Researcher: The target is a DUF736 domain-containing protein: MSTIGTFIRAGDIYTGTLLTLTLNVTVNIVPTDRNSDQGPDYRIYWGSVDCGAAWKRTNEAGRECLSVKIDDPAFPHPIYASLYPDDEPGLFNLVWKRPKG

The starting nanobody, numbered sequentially along its chain, is: QVQLQESGGGLVQPGSSLRLSCAASGFEDDHDFMHWVRQAPGKGPEWVSIISGDDKIKNYATSVKGRFSISRDNPSKTLYLQMNSLRPEDSAVYYCARIGAYYSTSRPHLDFFAYRGQGTQVTVSS

Folding the sequences together gives this model.
């Protein structure tokens, strides 16, 4: 597993940076205004560009997180990752794992 | 070069209002999300407010919600913070900011707002 981004809460928005060998971009994970379980809980923006979505979930260990999908035409596949709270209060880590072949 | 320049701070009494301004220049993407952060002496930075490039998305720290209002004027590349009902605990240096690259294993939230100006001092004294 790799940490590919670091975020803080800006109210109910997660704001942060994707930092990998090839990415250094700021993204904002913004709540949607939906009131049902249809569609995502969040949209993800690079500037004004909608580049993804996120869903609230709880993993099997009972750990609350966001399931994050970010996509771009330059990516061979979408990035699927999980946003978890860090031990440092107010800090969140976007954690990625290579999918199984 | 990227420049952010804050202004509008001052010494005021509790209950007063101030409007802070931030002139931004040199950013290639003038429509990114912008923030206000503040830092009191001896404390780490505290996030205050965020606004989207198109003004449609705004949020505030719980401590200022209902009292502060963020806005921006994209043609003039200016960000604003209207601060009403000021309290002594609002005393701080206020910075307009953008999120930047993070290079260190140190406390990330201390380095998180890489693009910020010199700040403007707000002092609320009874």
């Amino acid at each position: 597993m790799s940490t590919i981004g670091t975020f803080i809460r800006a109210g109910d928005i997660y704001t942060g940076t994707l930092l990998t060998l090839t990415l250094n971009v700021t993204v904002n994970i913004v709540p949607t205004d939906r009131n049902s379980d249809q569609g995502p809980d969040y949209r993800i923006y690079w500037g004004s560009v909608d580049c993804g979505a996120a869903w609230k979930r709880t993993n099997e260990a009972g750990r609350e997180c966001l399931s994050v999908k970010i996509d771009d035409p330059a990516f061979p596949h979408p990035i699927y990752a999980s946003l978890y709270p860090d031990d440092e209060p107010g800090l969140f880590n976007l954690v990625w794992k290579r999918p199984k072949g | 070069q990227v420049q952010l320049q804050e202004s509008g701070g001052g010494l005021v009494q509790p209950g007063s209002s101030l409007r802070l301004s931030c002139a931004a220049s040199g950013f290639e993407d003038d429509h990114d999300f912008m923030h206000w952060v503040r830092q009191a002496p001896g404390k780490g930075p505290e996030w205050v407010s965020i606004i989207s490039g198109d003004d449609k998305i705004k949020n505030y720290a719980t401590s200022v919600k209902g009292r502060f209002s963020i806005s921006r004027d994209n043609p003039s590349k200016t960000l604003y913070l209207q601060m009403n009902s000021l309290r002594p605990e609002d005393s701080a240096v206020y910075y307009c900011a953008r999120i930047g690259a993070y290079y260190s294993t140190s406390r990330p939230h201390l380095d998180f707002f890489a693009y910020r100006g010199q700040g403007t001092q707000v002092t609320v004294s009874s």

Modeller: All structures and binding effects here are computed predictions, not laboratory measurements.

Researcher: Would Asp32Leu with Ile57Met be a step backward for this binder?

Modeller: Yes, predicted binding worsens, so the start remains the reference. In CDR1, Leu32 loses aspartate's faint contact with target Asn28. In CDR2, Met57 rests against target Val30, as isoleucine does. These small differences don't explain the decline.

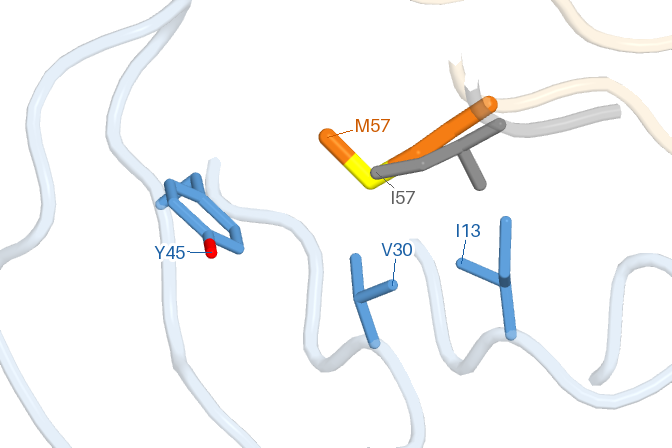
Ile57Met near target Ile13, Val30 and Tyr45, with the old side chain gray, the new orange and target residues blue. The close-ups each come from a single predicted structure, whose polar contacts are dashed; the text counts only contacts that most of the models share.

Researcher: Is the Phe33Trp, Ser104His variant worth synthesizing for tighter binding?

Modeller: Likely yes: predicted binding improves, and it becomes the reference. In CDR1, Trp33 keeps phenylalanine's contacts with target Asn28 and Val30, adds Tyr45 and Gly47, and hydrogen-bonds to the Gly47 backbone. Its larger ring and NH donor plausibly help, since CDR3 position 104 has no steady contact before or after.

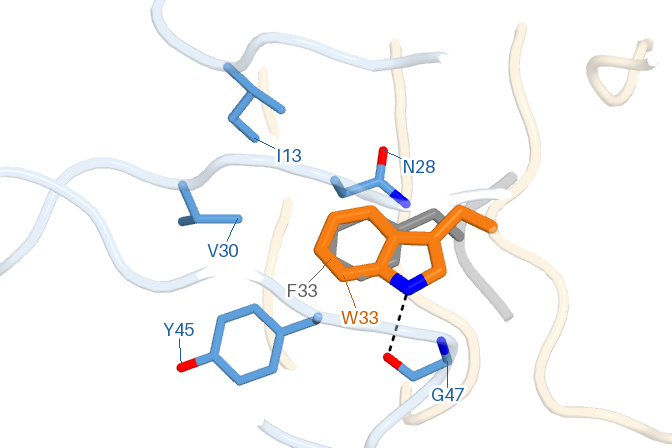
Phe33Trp among target Asn28, Val30, Tyr45 and Gly47.

Researcher: Verdict on Tyr102Leu with Pro108Ser?

Modeller: Neutral in the prediction, so the reference stays. In CDR3, Leu102 leaves target Thr6 and Leu91 and only grazes Leu19, while Ser108 gives up target Glu88 and Leu91. Binder His109 gains target Ile8, perhaps compensating.

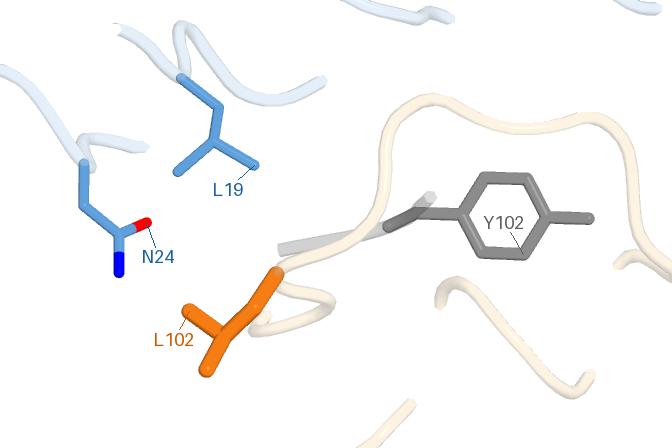
Tyr102Leu near target Leu19 and Asn24, with the old binder overlaid on the new pose.

Researcher: Would Trp33Tyr with Phe112Tyr be a step backward?

Modeller: Yes, predicted binding is far worse. Tyr33 keeps only target Asn28 and loses the hydrogen bond. In CDR3, Tyr112 holds target Ile8 but loses Thr6 and Phe7. The pose shifts, and thinning both aromatic patches probably explains the drop.

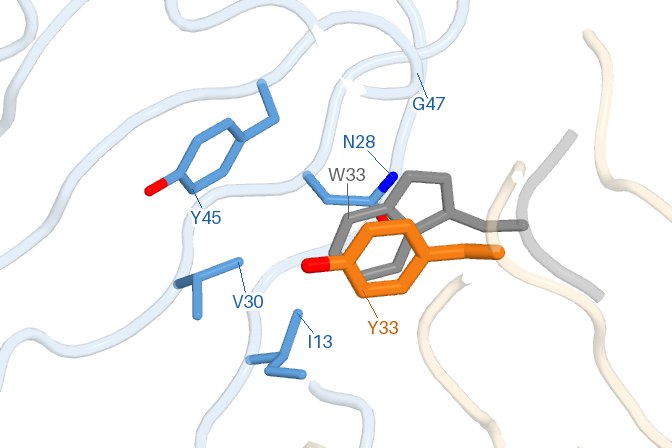
Trp33Tyr among target Asn28, Val30, Tyr45 and Gly47.

Researcher: Is Asp54Glu with Asn59Ser worth making?

Modeller: Probably not; predicted binding looks unchanged. In CDR2, the longer Glu54 turns a faint contact with target Ser48 into a hydrogen bond, without evident benefit. Ser59 preserves asparagine's hydrogen bonds to target Asp12 and the Ala10 backbone.

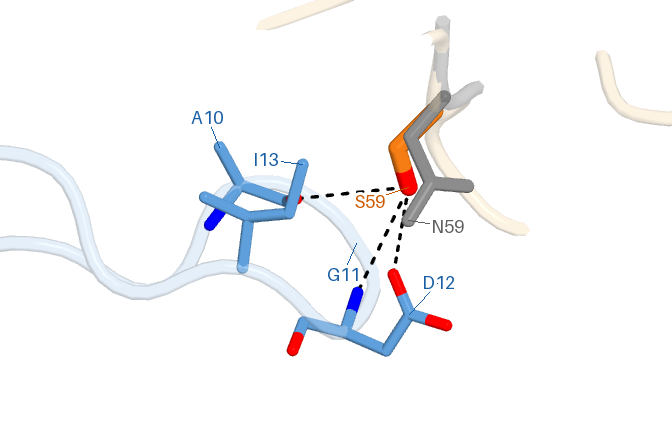
Asn59Ser beside target Ala10, Gly11 and Asp12.

Researcher: Verdict on His31Asp with Pro108Ser?

Modeller: Predicted neutral. In CDR1, Asp31 loses a glancing contact with target Gly47, and Ser108 again releases target Glu88 and Leu91, suggesting those contacts are dispensable.

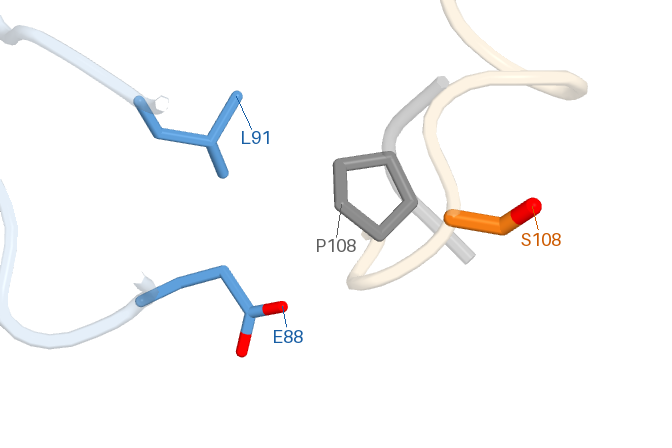
Pro108Ser with target Glu88 and Leu91.

Researcher: Would Gly53Val with Ala101Pro set the binder back?

Modeller: No, it is a predicted step forward and the new reference. In CDR2, Val53 reaches target Gly47, where glycine offers no side chain. In CDR3, Pro101 settles against target Asn24, which alanine only brushes, and may stiffen the loop. Binder His31 also gains a backbone-to-backbone hydrogen bond with target Gly47. Either mutation could be responsible.

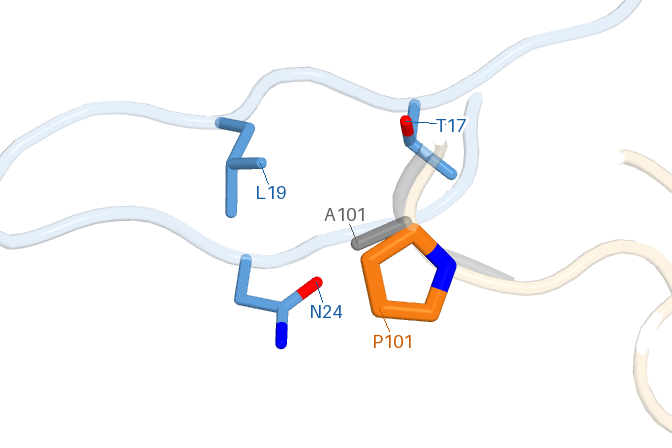
Ala101Pro near target Thr17, Leu19 and Asn24.

Researcher: Is a design with His31Asp, Asp32His, Trp33Phe and Pro101Val worth synthesizing?

Modeller: No, it is expected to bind worse. Phe33 lacks the ring NH and loses target Gly47, while Val101 scarcely reaches target Asn24. Asp31 trades the backbone bond with target Gly47 for hydrogen bonds to Ser48, and His32 has no steady contact. The losses at binder positions 33 and 101 are plausible causes.

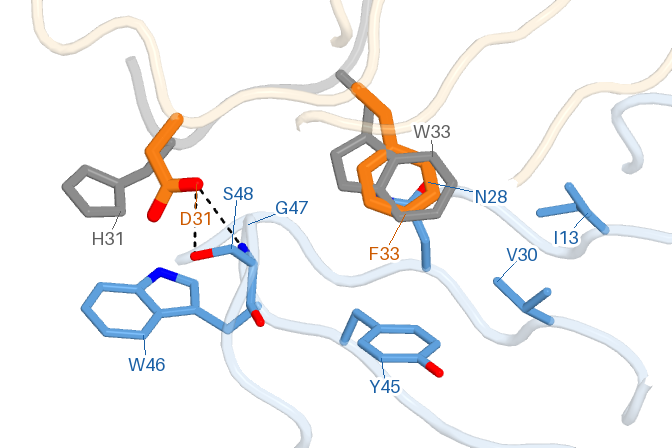
Trp33Phe and His31Asp with target Asn28, Val30, Tyr45, Gly47 and Ser48.

Researcher: Verdict on Ile57Val, Gly100Leu, Tyr102Leu and Phe112Tyr together?

Modeller: Detrimental, by prediction. Val57 still meets target Val30, Leu100 still only skims target Thr17, and Leu102 loses target Thr6. Tyr112 gains target Leu91 but loses Phe7, Thr15 and Gly16, so its added hydroxyl may fit poorly there.

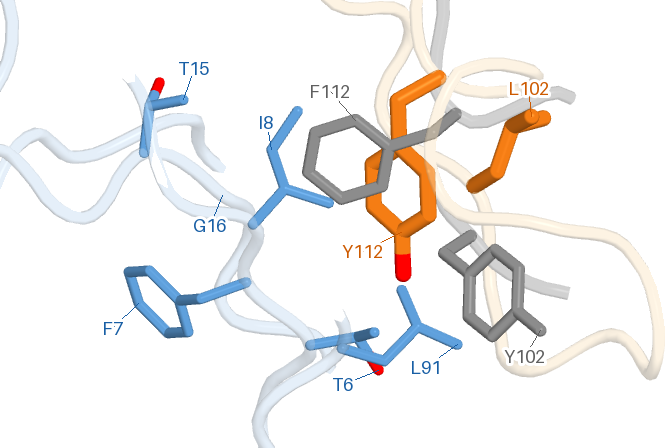
Phe112Tyr and Tyr102Leu with target Thr6, Phe7, Ile8, Thr15, Gly16 and Leu91.

Researcher: Would Val53Leu with Ile99Ala be a step backward?

Modeller: Yes, modelled binding worsens. Leu53 still touches target Gly47, but binder His31 loses its bond there. In CDR3, Ala99 loses target Gly16 and hardly reaches Thr26. Alanine may be too small, or leucine the wrong shape.

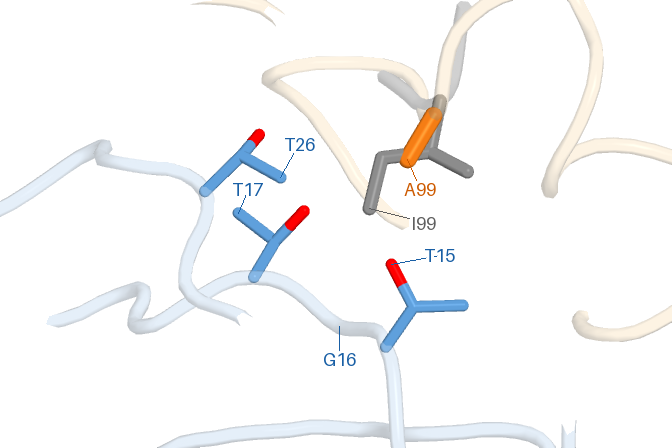
Ile99Ala near target Thr15, Gly16 and Thr26.

Researcher: Is Gly100Thr with Tyr103Phe worth making for tighter binding?

Modeller: Probably not; computed binding is about the same. Thr100, like glycine, only grazes target Thr17. Phe103 loses tyrosine's contact with target Leu19 at no apparent cost.

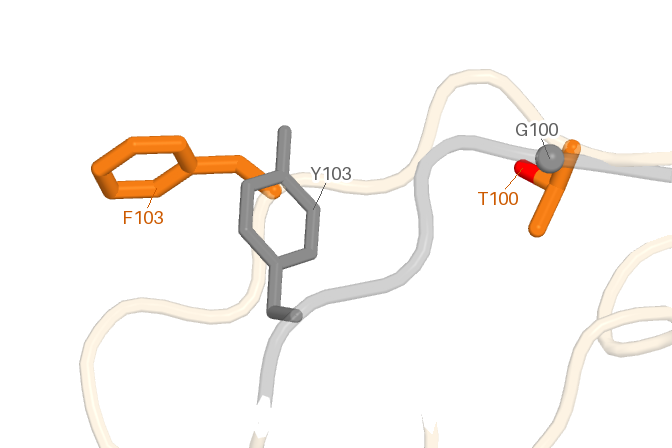
Tyr103Phe and Gly100Thr, with the old binder overlaid on the new pose and no target residue close enough to draw.

Researcher: Verdict on Asp32His, Asp55Gly, Ile99Pro and Ser106Ala?

Modeller: Predicted beneficial, and all four enter the reference. Pro99 keeps target Thr26 but loses Gly16, and the other three make no steady contact. Elsewhere, contacts with target Thr6 and Val30 thin out, and binder His31 loses its backbone bond. The contacts don't explain the gain; loop shape or the removal of two negative charges might.

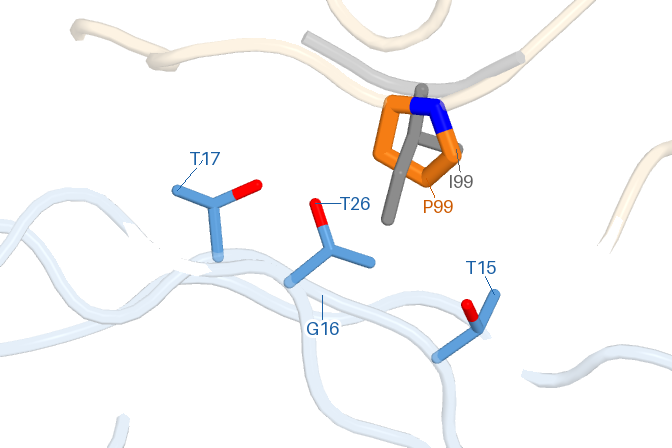
Ile99Pro near target Thr15, Gly16 and Thr26.

Researcher: Would Thr105Leu with Phe112Leu be a step backward?

Modeller: Yes, predicted binding weakens. The pose shifts, and CDR3 position 105, previously unengaged, meets target Thr3, Gly5, Thr6 and Leu19. However, Leu112 loses target Phe7, and binder Asn59 loses its bond to target Ala10. Leucine may be a poor substitute for the flat ring against these strands.

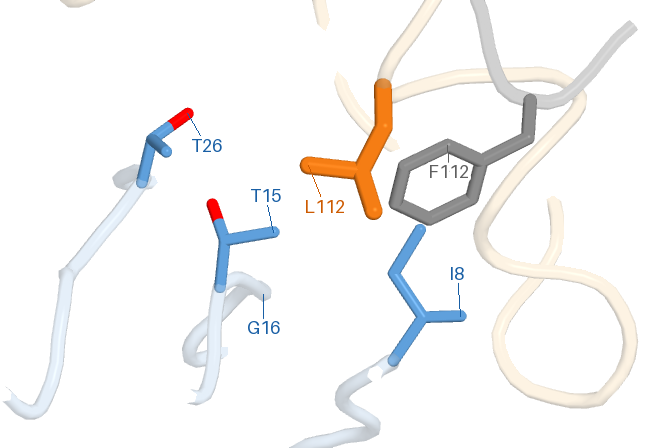
Phe112Leu near target Ile8, Thr15 and Gly16, with the old binder overlaid on the new pose.

Researcher: Is Val53Leu with His109Ile worth synthesizing?

Modeller: No, it is predicted to bind worse. Binder position 109 has no steady contact either way. Leu53 keeps target Gly47, but binder Trp33 stops nestling against it, and binder Pro101 and Tyr103 lose target Leu19. Leucine at 53 may disturb its neighbours.

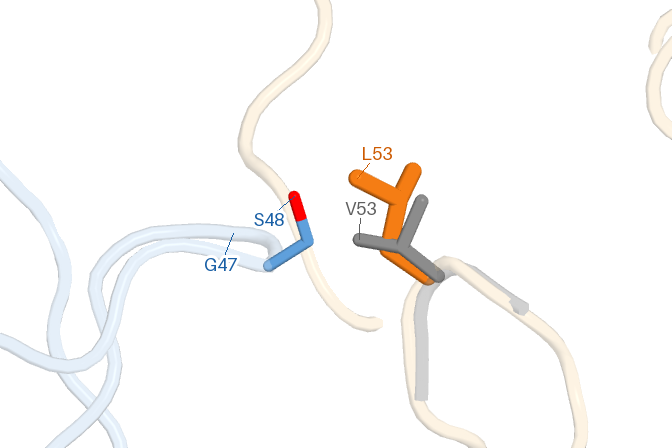
Val53Leu beside target Gly47 and Ser48.

Researcher: Verdict on Trp33Phe, Val53Ile, Tyr102Leu and Phe112Leu?

Modeller: Strongly detrimental in the prediction. Phe33 loses target Tyr45 and Gly47, hydrogen bond included, and Leu112 loses target Phe7 and Thr15. Ile53 adds target Ser48, and Leu102 moves from target Thr6 to Thr17 and Asn24, apparently too little to compensate.

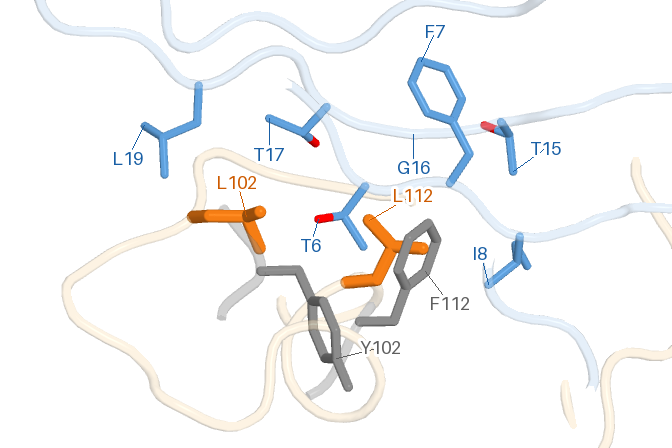
Phe112Leu and Tyr102Leu with target Thr6, Phe7, Ile8, Thr15 and Thr17.

Researcher: Would His31Asp with Thr105Leu set the binder back?

Modeller: No, the prediction is more like standing still. Asp31 brushes target Gly47 as histidine does, and position 105 stays unengaged. Tolerance of Leu105 here points toward Phe112Leu as the problem in their earlier pairing.

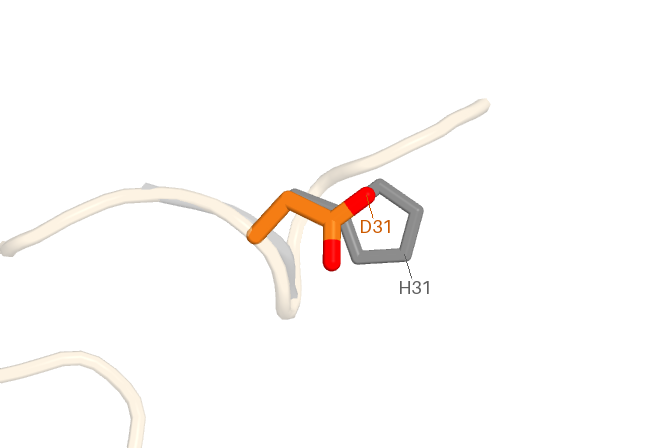
His31Asp, with no target residue close enough to draw.

Researcher: Is Tyr102Leu with His109Met worth making?

Modeller: Probably not; expected binding is unchanged. Leu102 keeps tyrosine's contact with target Thr6. Met109 adds hydrophobic contacts with target Ile8 and Leu91, without evident reward.

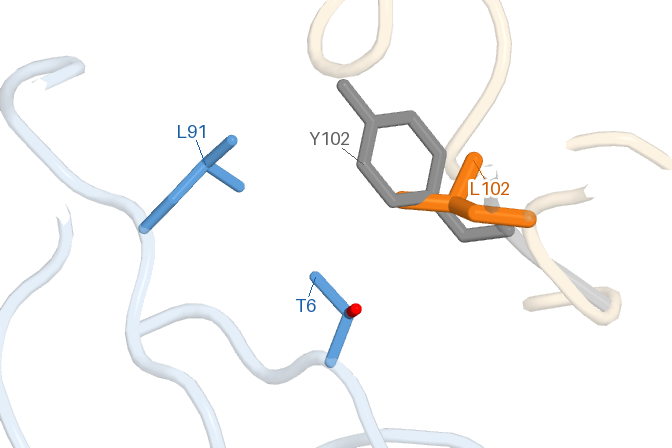
Tyr102Leu near target Thr6 and Leu91.

Researcher: Which design is best overall?

Modeller: The current reference, carrying Asp32His, Phe33Trp, Gly53Val, Asp55Gly, Ile99Pro, Ala101Pro, Ser104His and Ser106Ala. Its interface is confidently modelled, and it is predicted to bind far better than the start: QVQLQESGGGLVQPGSSLRLSCAASGFEDDHHWMHWVRQAPGKGPEWVSIISVDGKIKNYATSVKGRFSISRDNPSKTLYLQMNSLRPEDSAVYYCARPGPYYHTARPHLDFFAYRGQGTQVTVSS

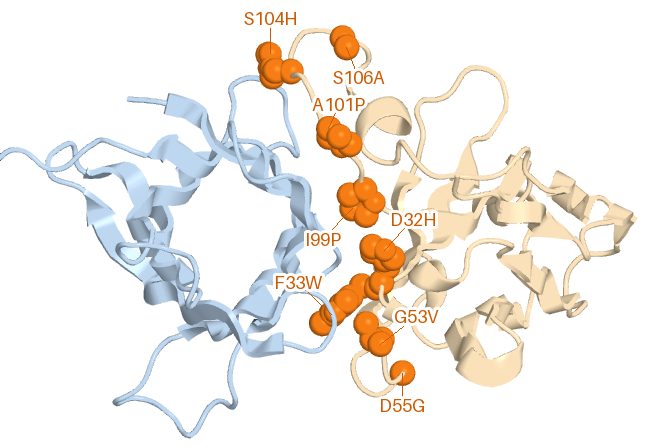
The final complex, target pale blue and binder pale orange, with side chains that differ from the start as orange spheres.

Researcher: What does this target want from a binder?

Modeller: The predictions favor two aromatic anchors. Binder Trp33 spans target Asn28, Val30, Tyr45 and Gly47 and donates a hydrogen bond to the Gly47 backbone. Binder Phe112 covers target strand residues Phe7, Ile8, Thr15 and Gly16.

Around these, they favor a compact valine at 53 against target Gly47, proline at 99 against target Thr26, and proline at 101 against target Leu19 and Asn24. A small polar residue at 59, asparagine or serine, bonds to target Ala10 and Asp12. Binder His35, Trp47, Ile50 and Phe113 also make contact, but are never varied.

Avoid phenylalanine or tyrosine at 33, tyrosine or leucine at 112, and above all replacing both anchors together. Leucine at 53 and alanine at 99 are also suspect, while extra contacts from 54 or 109 bring no predicted gain. Because every design combines mutations, these single-position preferences remain inferences.